The binder, an antibody Fv, covered a largely helical surface of a PqqD family protein from Prevotellaceae, centred on one helix and the loop that follows it. All structures and binding effects described here were computed, not measured.

Target sequence (possibly a single domain of the protein): MKIKDIFEEELIGTDKVMVSLDNNVLNGIVRANETASYIISCLKQDTTEDNIVFSICEKYNVDIELARKGVVKILSQLRELNLLEE

Starting design: VH: QVQLQESGPGLVKPSETLSLTCSVSGASISDFNLIWIRQPAGKGLEWIGRFHSSGSAKYNPSLRSRVTMSVDTSKNQFSLKLTSVTAADTAVYYCARVDVSPDTGKLFDYWGQGTLVTVSS VL: DIQMTQSPATLSASVGDRVSITCRASQSLEIMLAWYQQKPGKAPKLLIYKASTLQSGVPSRFSGSGSGSEFTLTISSLQPDDFAIYYCQQQYSFPRTFGQGTKVEIK

Predicted complex (target, then binder):
């Protein structure tokens, strides 16, 4: 899975603001907090849910169950917005 | 090039506190996870804990009552304290850094050389 | 704590042999397993992470396989430089735990 390459991005503090360059896919912007921004950066190359969970566990001091729950939530939100290539 | 170096007393008396420092060169520790691992003679590796420079920590429950980890960002250093030591705490102590590169997805690992701490009267 | 059990404890083989080391966990790790090599007087060196991902700079004769609770490190053609102790480590839960080690000796 991979995020669609349709964004111009800017950091505002620890948040990422992503402006769609393809109104056919998304007409608007996405604002991602620090954790969502990190997950999105993992999605810049083809990857898996398990790989993203591993990366979260290595970056943050969280248990795998909590990490997976957060990753699944963010991936679900990206799928609802039609932003994933699977 | 990131380098880690353990330092501290090589000999500690029973019931006293073992204190070690991990000095980091070649990178800022402002967003840095440091891991402490020890290896008793004739035994395998034991994970002591992981400490982020922000103050977030995970400790091995078997050592939690005796272990404290900390950071001094002005010195680019992490510290380990282990109280009430016994002969069972004699080991080589390592500090290590583990990061995932978002560009490549690869796991970096950097280890210090290790320092032997002997607990003896 | 997740208990990690390696087998064999000692492995003797000739240069050029294909050798395998097994690591079993007391519960599922999914793919959250690493392999380390340690030579006398040196710190451990990461070989494999996420069960099968080869660390940069590690020779391609090393490979990892498995998922869940059973994992294998394989050296496809044993070299003199591979004489060391090998450890598995689970990265699934805290505290991280290691196997007891496998010493690889050249016959």
């Amino acid at each position: 899975m991979k995020i669609k390459d349709i964004f111009e991005e800017e950091l505002i503090g620890t948040d990422k603001v992503m402006v769609s360059l393809d109104n056919n896919v998304l007409n608007g912007i996405v604002r991602a907090n620090e954790t969502a921004s990190y997950i999105i950066s993992c999605l810049k190359q083809d990857t898996t849910e398990d790989n993203i969970v591993f990366s979260i566990c290595e970056k943050y001091n969280v248990d795998i169950e909590l990490a997976r729950k957060g990753v699944v939530k963010i991936l679900s939100q990206l799928r609802e917005l039609n932003l994933l290539e699977e | 090039q990131v380098q880690l170096q353990e330092s501290g007393p090589g000999l500690v008396k029973p019931s006293e506190t073992l204190s070690l420092t991990c000095s980091v060169s070649g990178a800022s520790i402002s967003d840095f996870n440091l891991i402490w691992i020890r290896q008793p003679a004739g035994k395998g590796l034991e994970w002591i804990g992981r400490f982020h420079s922000s103050g977030s920590a995970k400790y091995n429950p078997s050592l939690r009552s005796r272990v404290t980890m900390s950071v001094d960002t002005s010195k680019n250093q992490f510290s380990l304290k282990l109280t009430s030591v016994t002969a069972a705490d004699t080991a080589v102590y390592y500090c290590a850094r583990v990061d995932v590169s978002p560009d490549t997805g690869k796991l970096f690992d950097y280890w210090g050389q290790g320092t032997l701490v002997t607990v003896s009267s | 704590d997740i208990q990690m059990t390696q087998s064999p404890a000692t492995l003797s083989a000739s240069v050029g042999d294909r050798v395998s080391i097994t690591c079993r966990a007391s519960q599922s790790l999914e793919i959250m397993l690493a392999w380390y090599q340690q030579k006398p007087g040196k710190a451990p060196k990461l070989l494999i992470y996420k069960a099968s991902t080869l660390q940069s700079g590690v020779p391609s004769r090393f490979s990892g396989s498995g998922s869940g609770s059973e994992f294998t490190l394989t050296i496809s053609s044993l070299q003199p430089d591979d004489f060391a102790i090998y450890y598995c480590q689970q990265q699934y839960s805290f505290p991280r735990t290691f196997g007891q080690g496998t010493k690889v000796e050249i016959k």

Numbering is sequential along each chain. Binder residues are marked VH or VL, and unmarked residues belong to the target. Initially, VH CDR-H3 and several VL side chains surrounded F54, VH R50 and VL R96 formed salt bridges with E58, and CDR-H2 and CDR-L3 met the loop at N61. Each trial was compared with the template, the best design up to that point.

## Trial 1: VH H52D

Our model suggested that VH H52D greatly enhanced recognition of the target. The CDR-H2 histidine had only grazed N61, whereas aspartate lay against Y60 and N61 and hydrogen-bonded to the N61 backbone. VH R50 and VH S54 also gained loop contacts, although VH D31 lost its salt bridge with K59. A closer polar fit to the loop probably explained the gain. This variant became the template.

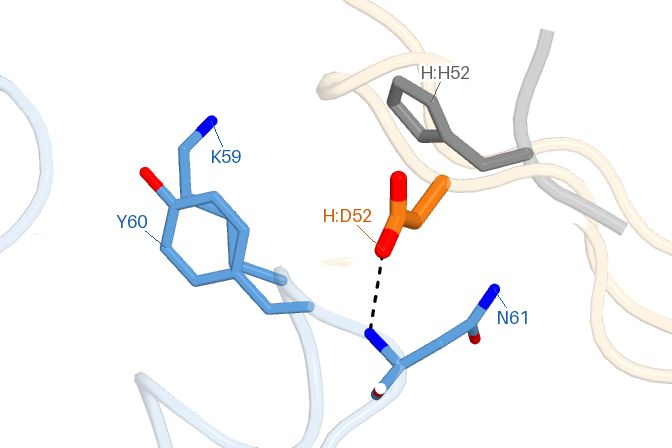
VH H52D beside target K59, Y60 and N61, with the old side chain in gray, the new one in orange and target residues in blue. The close-ups each come from a single predicted structure, whose polar contacts are dashed; some don't hold up in repeat predictions, and the text doesn't count them.

## Trial 2: VH R50Y and VH K58T

With VH R50Y and VH K58T, binding was predicted to be much poorer. In CDR-H2, the arginine had hydrogen-bonded to N61 and the backbone of C57, E58 and Y60, while the lysine rested against N61. The variant could not be placed reliably. Tyrosine cannot reproduce arginine's spread of hydrogen-bond donors, a plausible cause, but neither mutation was tested alone. Both were discarded.

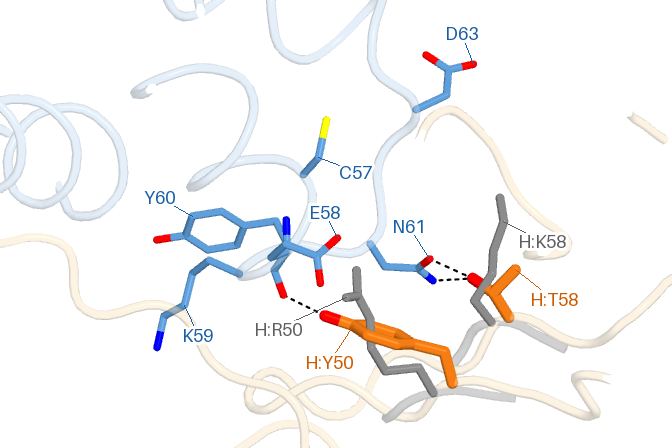
VH R50Y and VH K58T near target residues C57 to N61 and D63.

## Trial 3: VL Y49W and VL F94R

The predicted effect of VL Y49W with VL F94R was much weaker binding. Framework position VL 49 still contacted F54. In CDR-L3, arginine exchanged phenylalanine's contact with N61 for hydrogen bonds to the C57 and V62 backbone, while VH R50 lost its bond to C57, and VH D52 and VH S54 left Y60. The new arginine may have disturbed CDR-H2, though the tryptophan could also have contributed. Neither was kept.

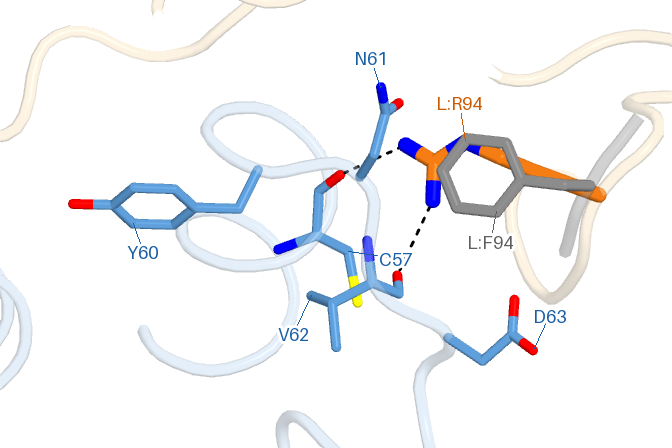
VL F94R beside target C57 and Y60 to D63.

## Trial 4: VL E30R

VL E30R was introduced, and the predicted outcome was a decline in binding. The CDR-L1 glutamate had formed a salt bridge with R68 despite lying near the acidic D50. Arginine instead put positive charge beside R68, and VL contacts with V53 and F54 were lost. Pairing with R68 apparently mattered more than avoiding D50, and the glutamate was retained.

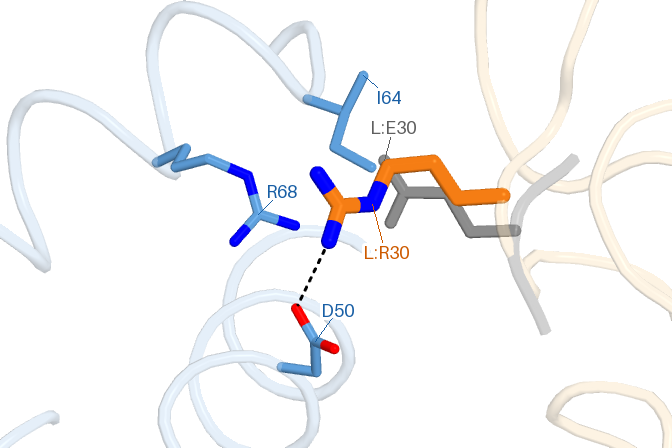
VL E30R with target D50, I64 and R68.

## Trial 5: VH D103L

In the modelled complex, VH D103L was affinity-neutral. The CDR-H3 aspartate had made only marginal contact with S41 and Q45. Leucine lay against Q45, and its backbone hydrogen-bonded to N51. Nearby, VH P102 gained C42 but left Y38 and S41, so gains and losses may have cancelled. The template was unchanged.

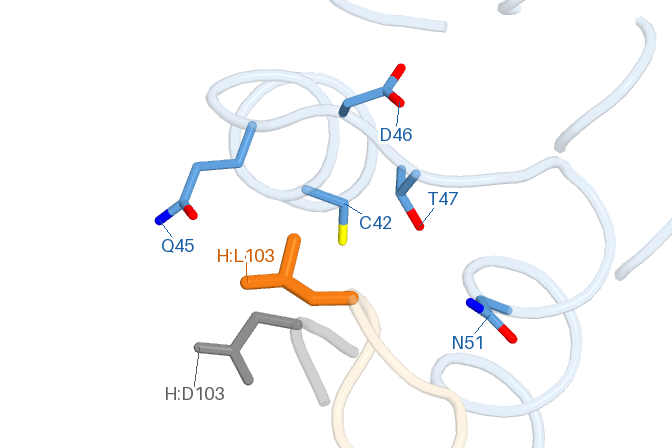
VH D103L near target C42, Q45, T47 and N51, with the old binder superposed on the new pose.

## Trial 6: VH D99G

Our model suggested that VH D99G had little effect on recognition. This CDR-H3 aspartate had scarcely reached E58, and glycine made no persistent target contact. The side chain appeared to contribute little, and the mutation was not adopted.

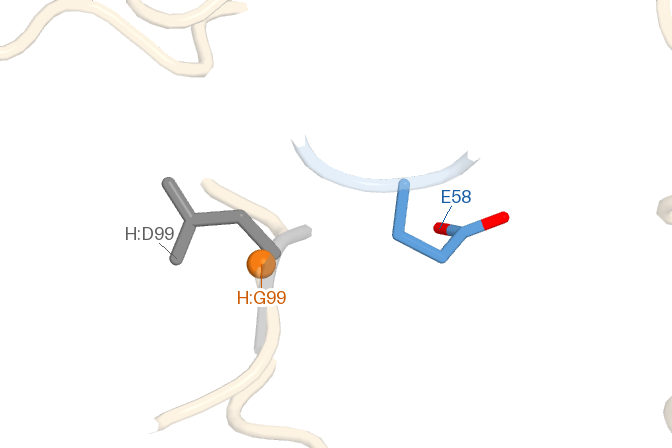
VH D99G near target E58.

## Trial 7: VH S53D and VL R96E

When VH S53D and VL R96E were combined, binding was expected to be far poorer. The CDR-H2 serine had hydrogen-bonded to K59, and the CDR-L3 arginine had engaged E58 and the C57 backbone. No dependable pose emerged for the variant. Glutamate facing E58 would be repulsive, although the effects of the two mutations could not be separated. Both were dropped.

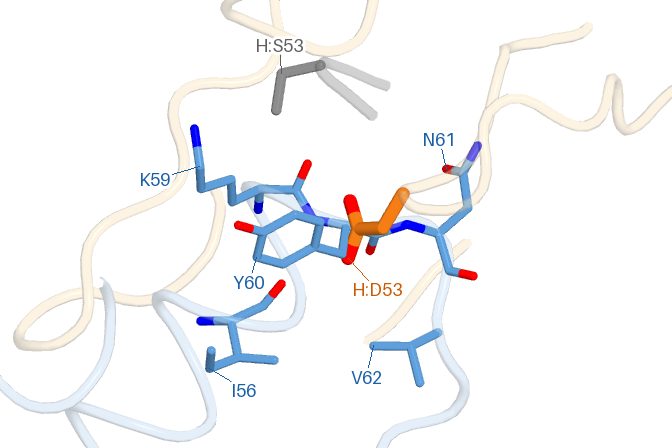
VH S53D near target K59, Y60 and N61, with the variant superposed on the earlier design's pose.

## Trial 8: VL Y92V

VL Y92V was predicted to leave binding neither stronger nor weaker. Valine preserved the CDR-L3 tyrosine's contact with I64 and added a main-chain hydrogen bond to it, while VL contacts with V53 and F54 lapsed. A smaller nonpolar side chain seemed sufficient against I64, but the template kept tyrosine.

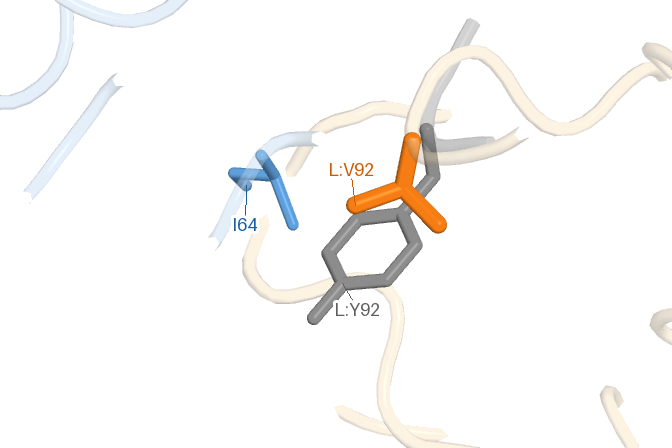
VL Y92V beside target I64.

## Trial 9: VH G105H and VL M32F

VH G105H and VL M32F were introduced together, and the predicted outcome was improved binding. In CDR-H3, glycine had lacked any lasting contact. Histidine nestled among C42, T47, N51 and I52, hydrogen-bonding to T47, S55 and the backbone of C42 and N51. In CDR-L1, phenylalanine kept methionine's contacts with F54 and I64 but not V53. Filling the site near C42, placing a ring against F54, or both could have helped. The pair was carried forward as the new template.

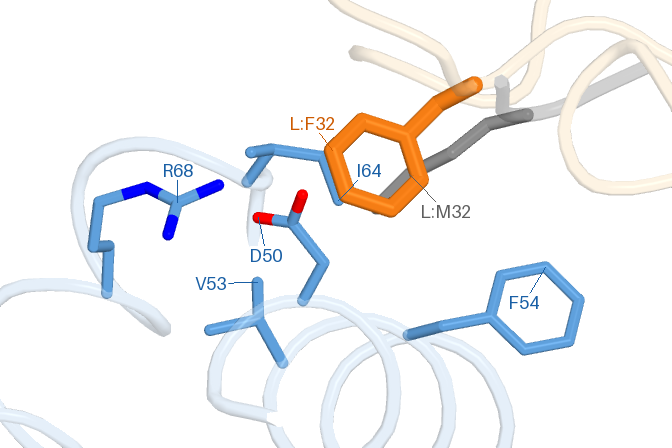
VL M32F with target D50, V53, F54, I64 and R68.

## Trial 10: VH N33K

In the modelled complex, VH N33K was affinity-reducing. The CDR-H1 asparagine had hydrogen-bonded to the E58 backbone and touched K59. Lysine lay along both residues and bonded to the K59 backbone instead, while VH R50 lost hydrogen bonds to C57, Y60 and N61. The longer, positive side chain may have unsettled that arginine, and it was rejected.

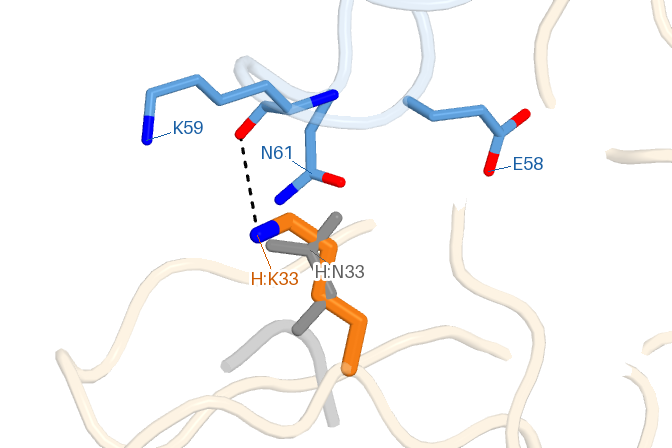
VH N33K beside target E58, K59 and N61.

## Trial 11: VL K50R and VL F94W

Our model suggested that VL K50R with VL F94W left recognition essentially unaltered. In CDR-L2, arginine reproduced lysine's contacts with N51 and F54. Tryptophan kept phenylalanine's loop contacts and added hydrogen bonds to the C57, Y60 and V62 backbone, while VH R50 lost its bond to C57. Compared with trial 3, this hinted that an aromatic side chain suited VL 94, although the partner mutations differed. Neither change was adopted.

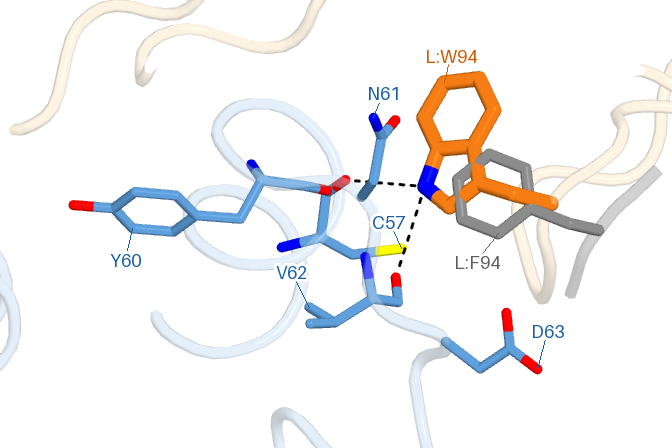
VL F94W beside target C57 and Y60 to D63.

## Trial 12: VH V100H and VL Y49F

With VH V100H and VL Y49F, binding was predicted to be comparable. In CDR-H3, histidine gave up valine's contacts with F54 and E58 but hydrogen-bonded to Y38 and S55, a seemingly even exchange. Phenylalanine at VL 49 still met F54, which required no hydroxyl. The salt bridge from VL R96 to E58 disappeared without evident net cost. The template stayed in place.

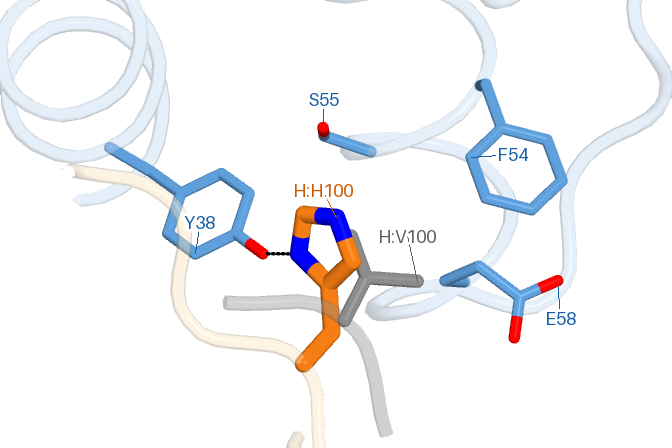
VH V100H with target Y38, F54, S55 and E58.

## Trial 13: VH P102Q

VH P102Q was expected to make binding neither stronger nor weaker. The CDR-H3 proline had rested against Y38, S41 and C42, whereas glutamine reached only Y38. The lost contacts therefore appeared dispensable. Proline was retained.

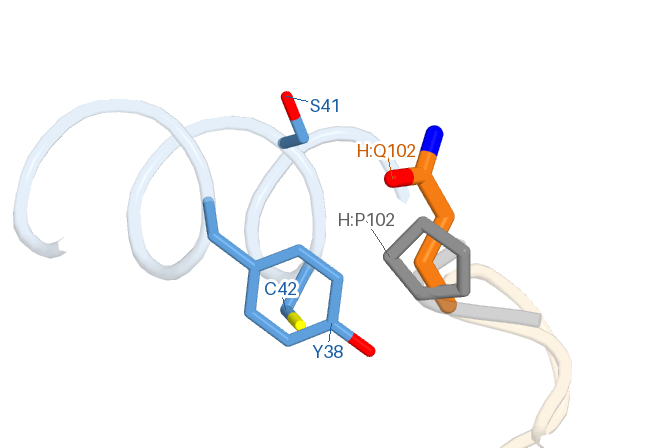
VH P102Q near target Y38, S41 and C42.

## Trial 14: VH L107R and VL F32Y

VH L107R and VL F32Y were introduced, with no appreciable change in predicted binding. Both positions kept their contacts with F54. The tyrosine added hydrogen bonds to R68 and the D50 backbone. The CDR-H3 arginine formed a salt bridge with E58 while VL R96 lost its own, so one partner may simply have replaced another. The pair was set aside.

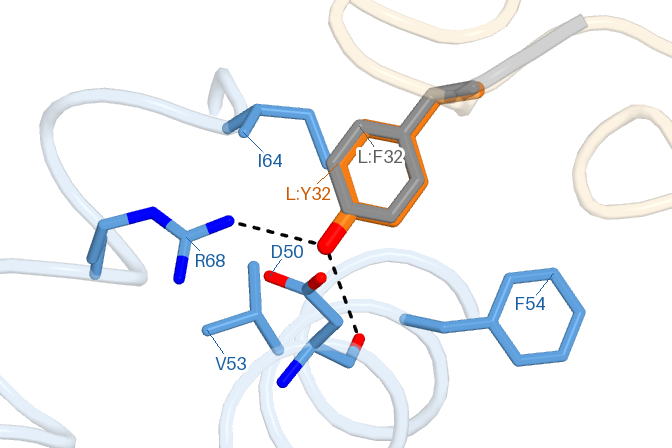
VL F32Y with target D50, V53, F54, I64 and R68.

## Trial 15: VH D52Q

In the modelled complex, VH D52Q was affinity-neutral. Like aspartate, glutamine lay against Y60 and N61 and hydrogen-bonded to the N61 backbone. It also bonded to the K59 backbone, which VH S53 released. The gain in trial 1 thus probably reflected fit and hydrogen bonding rather than negative charge. Aspartate remained in the template.

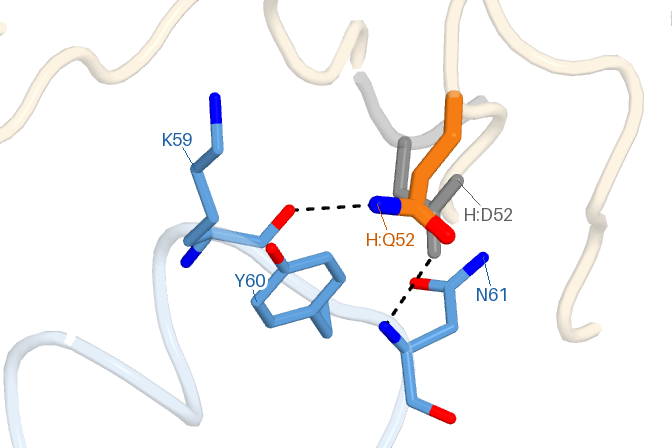
VH D52Q beside target K59, Y60 and N61.

## Trial 16: VH A57V and VL Y92F

Our model suggested that VH A57V with VL Y92F did not appreciably affect recognition. In CDR-H2, valine only brushed N61, as alanine had. Phenylalanine lost tyrosine's hydrogen bond to E65 but kept its other contacts with I64 and E65. As in trial 8, the hydroxyl seemed unnecessary. Neither mutation was kept.

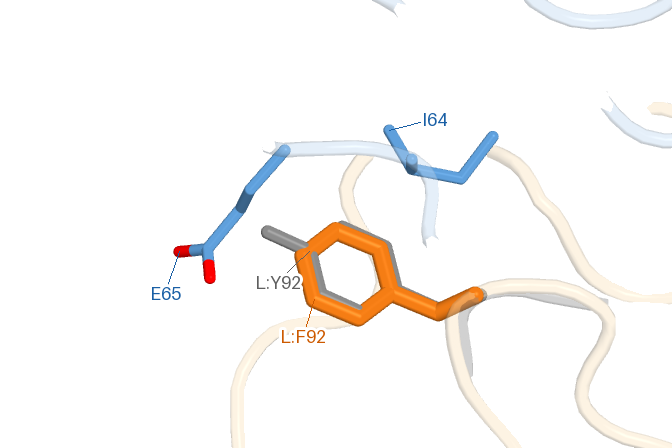
VL Y92F beside target I64 and E65.

## Trial 17: VH H105L

With VH H105L, binding was expected to be comparable. Leucine still contacted C42 and T47 but lost histidine's hydrogen bonds and its contacts with N51 and I52. If this position contributed to the gain in trial 9, occupying the site probably mattered more than polar bonding. Histidine was retained.

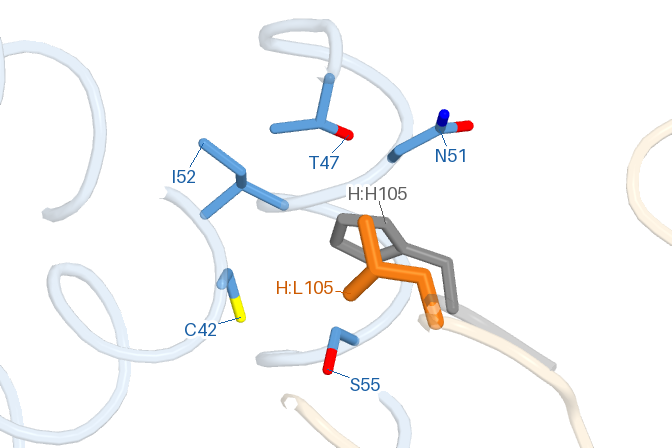
VH H105L among target C42, T47, N51, I52 and S55.

## Trial 18: VH V98Y

The computed effect of VH V98Y was no real change in binding. The CDR-H3 valine had been at the limit of contact with E58, whereas tyrosine lay against both F54 and E58. VH V100 lost its contact with E58, suggesting that contacts were merely redistributed. The mutation was not adopted.

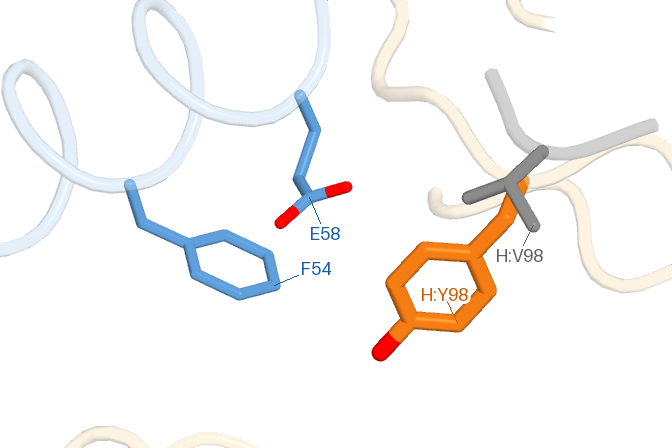
VH V98Y beside target F54 and E58.

## Final design and target preferences

The best design was the trial 9 template, carrying VH H52D, VH G105H and VL M32F. It had a confidently modelled interface and was predicted to bind far better than the starting design.

Final design: VH: QVQLQESGPGLVKPSETLSLTCSVSGASISDFNLIWIRQPAGKGLEWIGRFDSSGSAKYNPSLRSRVTMSVDTSKNQFSLKLTSVTAADTAVYYCARVDVSPDTHKLFDYWGQGTLVTVSS VL: DIQMTQSPATLSASVGDRVSITCRASQSLEIFLAWYQQKPGKAPKLLIYKASTLQSGVPSRFSGSGSGSEFTLTISSLQPDDFAIYYCQQQYSFPRTFGQGTKVEIK

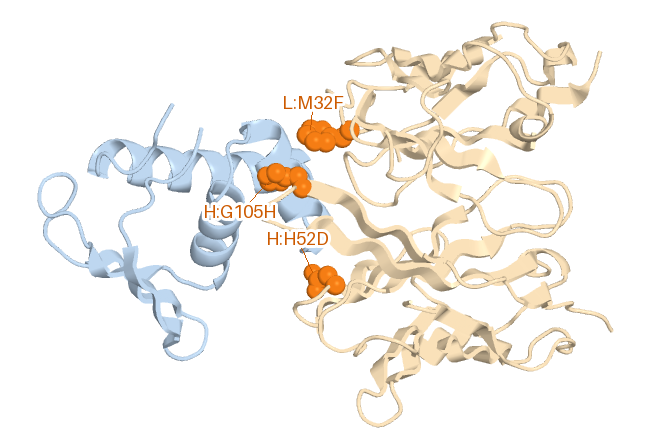
The final complex, with the target in pale blue, the binder in pale orange and side chains that differ from the start as orange spheres.

The predictions favored close polar contact with the target from C57 to N61, much of it through the backbone. This came from asparagine at VH 33, arginine at VH 50 and aspartate or glutamine at VH 52, with phenylalanine or tryptophan at VL 94 against the same loop. The hydrophobic surface of F54 and I64 was suited by phenylalanine or tyrosine at VL 32 and VL 49, and by an aromatic residue or valine at VL 92. The site by C42 and T47 accepted histidine or leucine at VH 105, although its benefit was never separated from that of VL M32F. Glutamate at VL 30 complemented R68, and a basic residue lay near E58.

The predictions disfavored arginine at VL 30 and lysine at VH 33. Replacing VH R50, or placing arginine at VL 94 or glutamate at VL 96, also appeared risky, though each was tested only in a pair. Extra hydrogen bonds alone did not reliably improve predicted binding, and further changes to CDR-H3 were tolerated without gain.